The target is a DUF4097 domain-containing protein from Streptococcus suis: MTIQDFQLFVENGDMLIENSHISLIRLLHINGEVAINQSTLTSPADITDTTRSILTVEDGDFKAENLKLEGKHGISNYDGSIDISLHPKTKTDIHIDASQNNLGIDLPTYSNPQATNYLYISTLDGELNIQ

The starting nanobody, numbered sequentially along the chain, is: EVQLVESGGGVVQPGGSLRLSCAASGFDIIFFLMSWVRQAPGKGPEWVSAILSSGKKTYYADSVKGRFTISRDNSKNTLYLQMNSLRPEDTALYYCAKDTYRGHEFYFEISSQGTLVTVSS

Computed backbone of the complex, before any changes:
């Protein structure tokens, strides 16, 4: 399934996105779990590094399996953990910045500062696992 | 096209109150944590307060806890800071910021002039 300009606000409950292609996702999920599996997130080429796709979970865990990223994306969690495994193709061209409690963490060895795709991940109060 | 405009600063005596406003245009603040940062003369930036997208959780630096109240009105795309029991050490240029939380760099795409708060007797 392919979706453009996906904006979604969820106050309570769990969210599951599977087998989807989403261009320019903007998600605010307040309470509950978010899972994104076997899916592709893209941001249009004319979007600057200041207008990235943004997924925010305020209170709950964010999980993703086999996540494919093209362009620039942000994933934020304020009270909960983030557990992400990236698609093998994404690992060949991705720059990851990660923060846990405002502290840098060890990045996967495949992260490349000169990559064209970018992921910023942060959790304020929780654990951050990137594979 | 993306702008944050602060207002409401001024000169006030110790113990006084001020209410700062931050009007956003060019983006919807509802998708972002919003924060206040201040910079006193001759010092680096100091994070003051943050509020989650929903408004349900707020955070304060210890130096202002109990005296300042952050709030937001997402329908007006506006962020607020109510400052009570002001002290001379609160004198600073105050800025609002998108996506900034405790030491996060807020330089990225938004540049503003801030609003000056001076607390003096």
């Amino acid at each position: 399934m392919t979706i453009q300009d996906f904006q979604l606000f969820v106050e309570n409950g769990d969210m599951l996105i599977e087998n989807s292609h989403i261009s320019l996702i903007r998600l605010l999920h307040i309470n509950g779990e978010v899972a994104i599996n076997q899916s592709t997130l893209t941001s249009p080429a004319d979007i600057t590094d200041t207008t990235r796709s943004i997924l925010t979970v305020e209170d709950g865990d964010f999980k993703a399996e086999n996540l494919k990223l093209e362009g620039k994306h942000g994933i934020s969690n304020y009270d909960g953990s983030i557990d992400i495994s990236l698609h093998p193709k994404t690992k060949t061209d991705i720059h990851i910045d990660a923060s846990q409690n405002n502290l840098g963490i060890d990045l996967p060895t495949y992260s490349n500062p000169q990559a064209t795709n970018y992921l910023y991940i942060s959790t304020l109060d929780g654990e951050l696992n990137i594979q | 096209e993306v702008q944050l405009v602060e207002s409401g600063g001024g000169v006030v005596q110790p113990g006084g109150s001020l209410r700062l406003s931050c009007a956003a245009s060019g983006f919807d603040i509802i998708f972002f944590l919003m924060s206040w940062v201040r910079q006193a003369p001759g010092k680096g930036p100091e994070w003051v307060s943050a509020i989650l997208s929903s408004g349900k959780k707020t955070y304060y630096a210890d130096s202002v806890k109990g005296r300042f109240t952050i709030s937001r009105d997402n329908s007006k795309n506006t962020l607020y800071l109510q400052m009570n029991s002001l002290r001379p050490e609160d004198t600073a240029l105050y800025y609002c910021a998108k996506d900034t939380y405790r030491g996060h760099e807020f330089y990225f795409e938004i540049s503003s002039q801030g609003t000056l708060v001076t607390v003096s007797s």

All structures and binding effects here come from prediction, not measurement.

The first mutant swaps F to L at position 31 of the binder, where the ring rests against target F9 and R26. Relative to the starting design, our initial reference, this is likely detrimental to binding. The mutant has no reliable modelled pose, so I can only infer that leucine is a poor substitute for a broad aromatic face here.

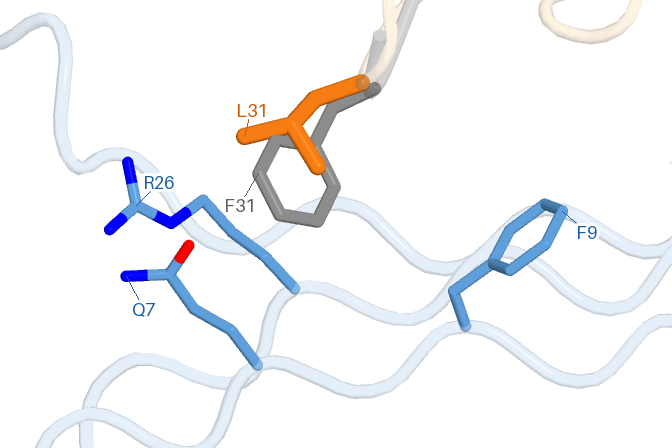
F to L at position 31 near target Q7, F9 and R26, with the old side chain gray, the new one orange and target residues blue. Here and below, any dashes link polar atoms that lie close in one sampled model; the text follows the consensus of the predictions, so the two can differ.

Next is S to L at position 53, where serine touches target L28 and makes a backbone hydrogen bond to target E58. Here's my read: probably a loss in affinity. The new contacts can't be placed with confidence, but leucine may be too bulky for this spot.

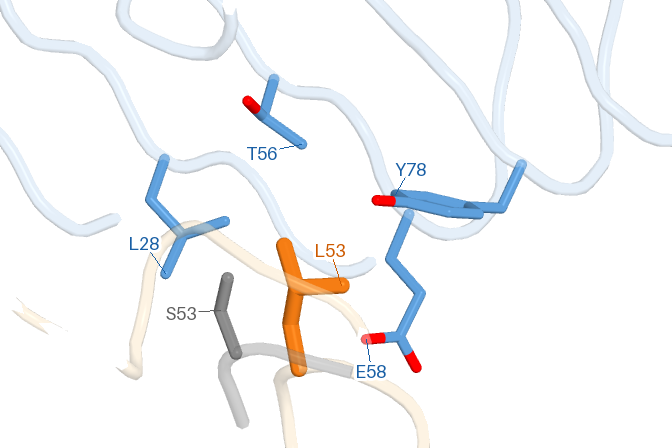
S to L at position 53, with target L28, T56, E58 and Y78.

Another mutant combines F to L at position 31 with K to G at position 98. Binder F31 meets target F9 and R26, while binder K98 only grazes target T50. The model output is impaired binding, again without a dependable pose. The swap at 31 is unfavorable alone and could account for this, leaving the glycine's effect unknown.

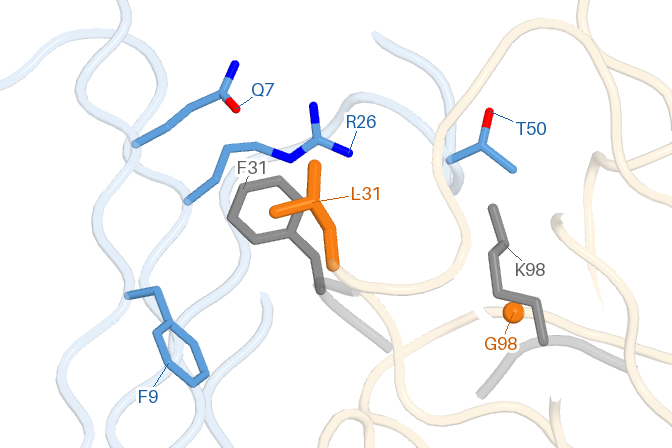
F to L at position 31 and K to G at position 98, with target Q7, F9, R26 and T50.

Now take S to D at position 54 with D to E at position 99. The serine touches target I30 and hydrogen bonds to target E58 through both backbone and side chain, while binder D99 has no steady partner. It seems from the prediction that this pair is unfavorable to binding. No trustworthy pose emerges. A carboxylate beside target E58 could be repelled, though the two swaps aren't separated.

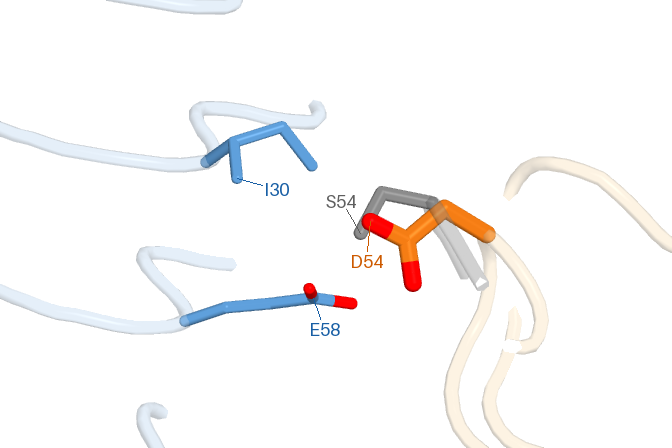
S to D at position 54, with target I30 and E58.

The next pairing is S to P at position 53 and E to L at position 109. The serine contacts target L28 and E58, and the glutamate hydrogen bonds to target T50. In this mutant, the predicted interaction is strengthened, and it becomes the reference. Proline gives up the backbone hydrogen bond but nestles against target L28, E58 and Y78, while binder L109 makes no lasting contact. I suspect the compact ring fits well and stiffens the loop, but either swap could contribute.

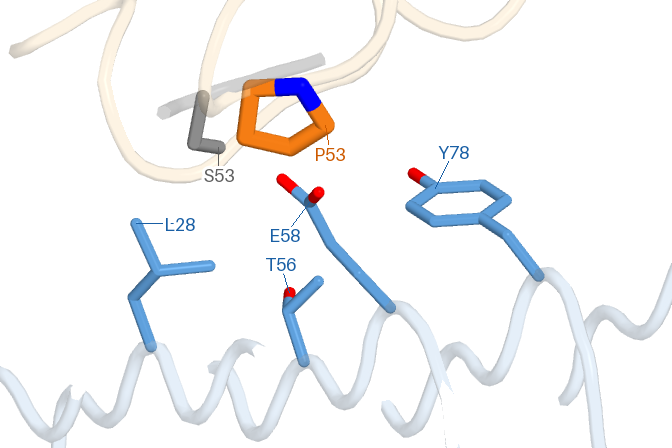
S to P at position 53, with target L28, T56, E58 and Y78.

On that background comes R to Q at position 102, where arginine has a backbone hydrogen bond to target N102. With this swap, the binder is predicted to bind about as before, so the reference stays. Glutamine holds no steady contact, suggesting that this bond adds little.

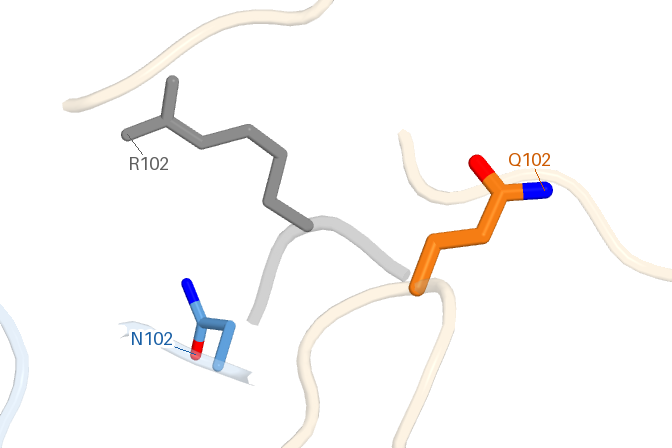
R to Q at binder position 102, with target N102.

The following mutant carries G to S at position 26 and L to V at position 33. The glycine brushes target T51, and the leucine lies against target Y78 and makes a backbone hydrogen bond to it. Relative to the reference, the pair is likely detrimental to binding. Serine finds no stable partner, and valine still touches Y78 but loses the bond. The pose also shifts, breaking binder D28's salt bridge to target R26, along with binder F31's packing against target F9 and its backbone bond to target T56. The shorter, beta-branched valine may force the binder to reseat, although losing glycine's flexibility could matter too.

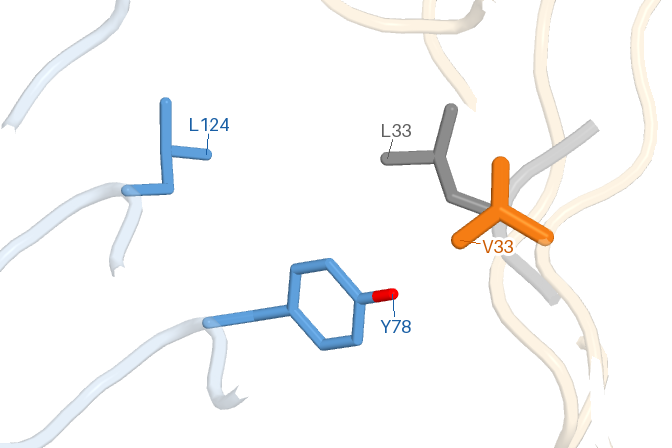
L to V at position 33, with target Y78 and L124.

Consider L to F at position 52 with S to M at position 54. The leucine sits against target E58 and Y78, and the serine hydrogen bonds to E58. My read on this one is a probable loss in affinity. Phenylalanine keeps the same neighbors, while methionine trades the hydrogen bonds for nonpolar contact with target L28 and I30. Leaving E58 without those bonds is a plausible cost, though the larger ring at 52 may share the blame.

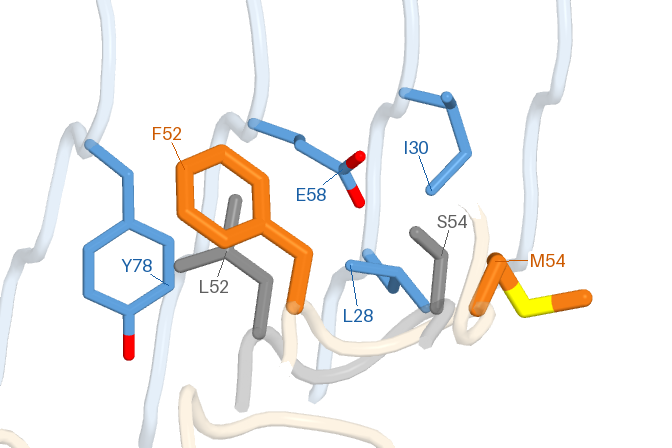
S to M at position 54 and L to F at position 52, with target L28, I30, E58 and Y78.

Then there is Y to F at position 101, where tyrosine leans on target N102 and L124. The model output is improved binding, and this mutant is the new reference. Phenylalanine keeps the L124 contact and now meets N102 through a backbone hydrogen bond. Removing the hydroxyl may let the ring settle without the cost of stripping water from a polar group.

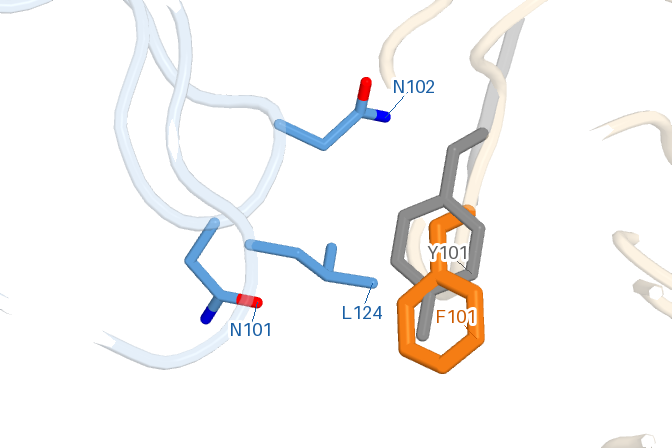
Y to F at position 101, with target N101, N102 and L124.

S to N at position 54 replaces the serine that touches target I30 and hydrogen bonds to target E58. Placed in the reference, it seems strongly unfavorable to predicted binding. Asparagine contacts both residues and keeps the backbone bond, but the side-chain bond to E58 is gone. This isolated swap suggests that the small hydroxyl has just the reach and geometry for that carboxylate, which also fits the aspartate and methionine mutants.

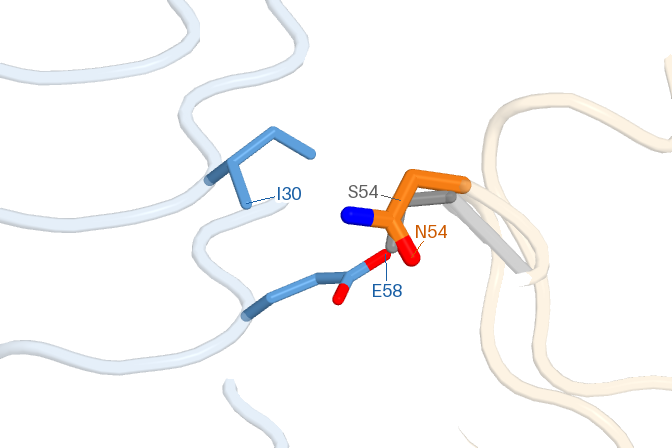
S to N at position 54, with target I30 and E58.

F to H at position 108 changes a ring that rests on target Y120. In this mutant, the modelled interaction is roughly preserved, and the reference is unchanged. Histidine has no persistent contact, so that aromatic pairing is probably dispensable.

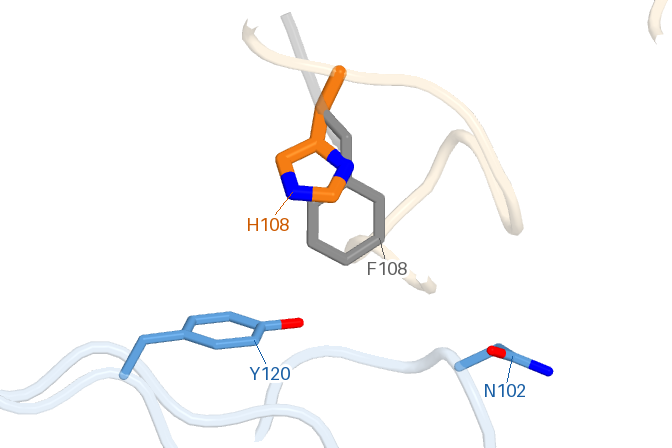
F to H at position 108, with target N102 and Y120.

Next comes L to M at position 33, where leucine has both packing and a backbone hydrogen bond with target Y78. The binder is now expected to bind more readily, and the swap is carried into the reference. Methionine keeps both interactions, while binder F101 loses its backbone bond to target N102. The contacts don't explain the gain, though a flexible, unbranched chain might follow the tyrosine ring more closely.

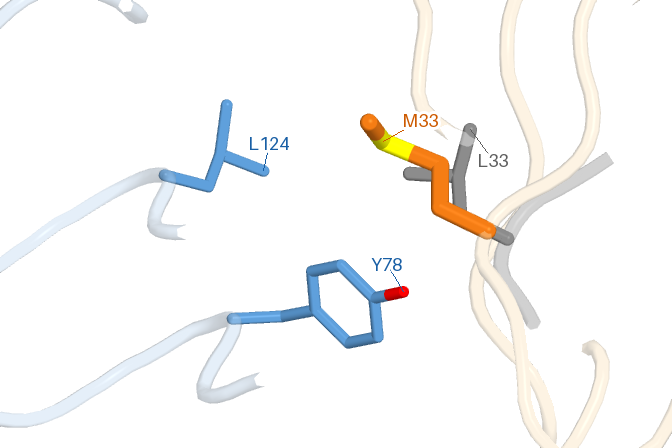
L to M at position 33, with target Y78 and L124.

P to L at position 53 replaces the proline lying against target L28, E58 and Y78. Relative to the reference, this is likely very detrimental to binding. The model can't settle on a pose. Leucine fares worse than both serine and proline here, which points to limited room that extra hydrophobicity can't make up for.

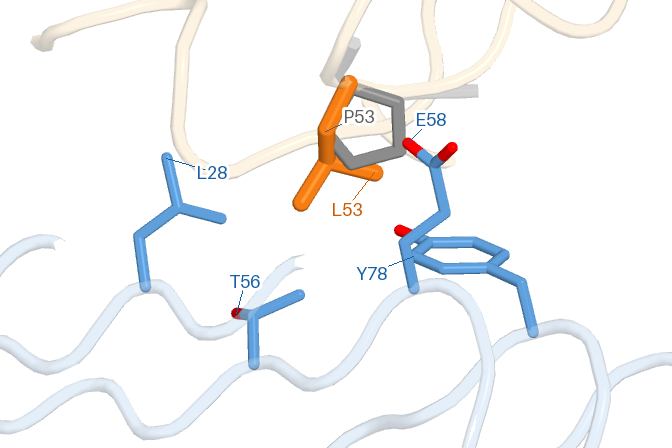
P to L at position 53, with target L28, T56, E58 and Y78.

Another pair is M to A at position 33 and H to G at position 104. Methionine engages target Y78, while histidine lies against target Q100 and N101 and hydrogen bonds to the Q100 backbone. I read this as probably a loss in affinity. Alanine retains both kinds of Y78 contact, glycine merely skims target N102, and binder P53 no longer touches target E58. Losing the histidine's contacts is a reasonable explanation, but alanine also offers Y78 less surface.

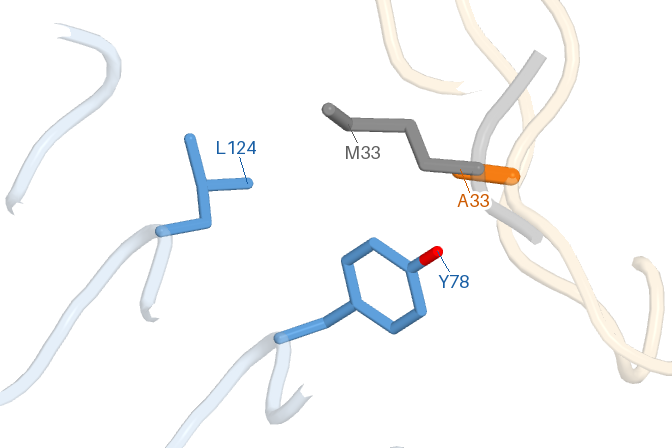
M to A at position 33, with target Y78 and L124.

I to L at position 30 of the binder alters a side chain that touches target F9 and L28. The model reports impaired binding. Leucine reaches only L28, binder F31 also loses target F9, and the salt bridge from binder D28 to target R26 disappears. Binder F27 moves from target T51 to T50. Apparently, just moving the branch point can unsettle the surrounding loop.

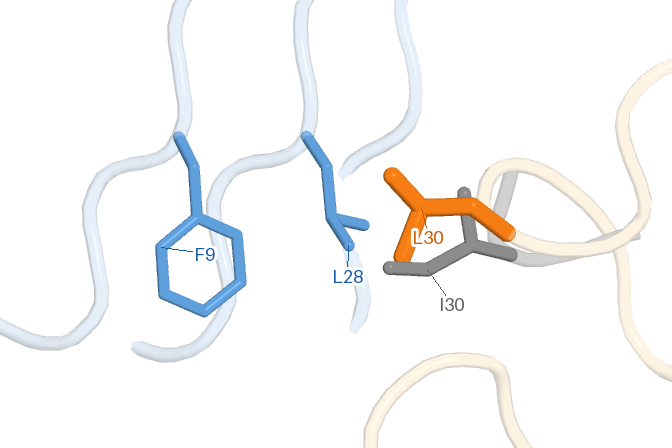
I to L at binder position 30, with target F9 and L28.

Now combine F to S at position 32 with L to A at position 52. The phenylalanine covers target T51 and I54, and the leucine meets target E58 and Y78. In the prediction, this pair seems highly unfavorable to binding. Serine only brushes I54 and Y78, and alanine keeps Y78 alone. The pose shifts, separating binder F27, D28 and I30 from target T51, R26 and L28 respectively, and bringing binder K98 near the like charge of target R52. Binder R102 gains a backbone bond to target N102 and binder F106 reaches target Y120, evidently without compensating. Shrinking both side chains probably removes support for the pose, though their shares are unknown.

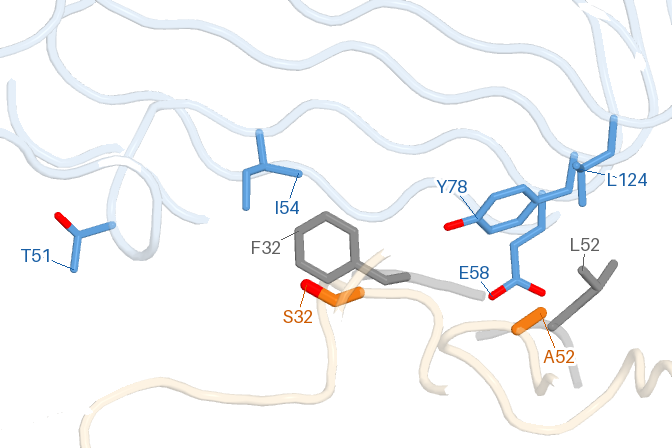
L to A at position 52 and F to S at position 32, with target T51, I54, E58 and Y78.

The best design overall carries L to M at position 33, S to P at position 53, Y to F at position 101 and E to L at position 109. It is predicted to bind far better than the start, with moderate confidence in the modelled interface.

Its sequence is: EVQLVESGGGVVQPGGSLRLSCAASGFDIIFFMMSWVRQAPGKGPEWVSAILPSGKKTYYADSVKGRFTISRDNSKNTLYLQMNSLRPEDTALYYCAKDTFRGHEFYFLISSQGTLVTVSS

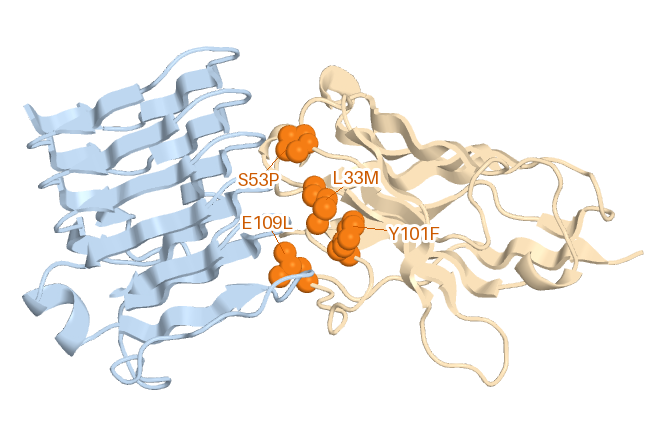
The final complex, with the target pale blue, the binder pale orange and side chains that differ from the start as orange spheres.

For this target, the predictions favor closely fitted hydrophobic side chains across its strands. That means isoleucine at binder position 30 against target F9 and L28, and phenylalanine at 31 against target F9, R26, L27, L28 and I54. Large nonpolar residues at 32 and 52 are favored too, at least as a pair. Beside target Y78, methionine is preferred at 33 and compact proline at 53, while phenylalanine at 101 suits target L124.

The best-supported polar contact is binder S54 with target E58. The model also has binder D28, K56 and K57 forming salt bridges with target R26, E11 and D79 respectively, binder D99 bonding to target Y78 and S122, and binder H104 bonding to target Q100, though no swap tests these alone. Binder positions 102 and 108 look tolerant. The predictions argue against leucine at 30, 31 or 53, against replacing the hydroxyl at 54, and against shrinking 32 and 52 together. More tentatively, they also disfavor short side chains at 33 and glycine at 104.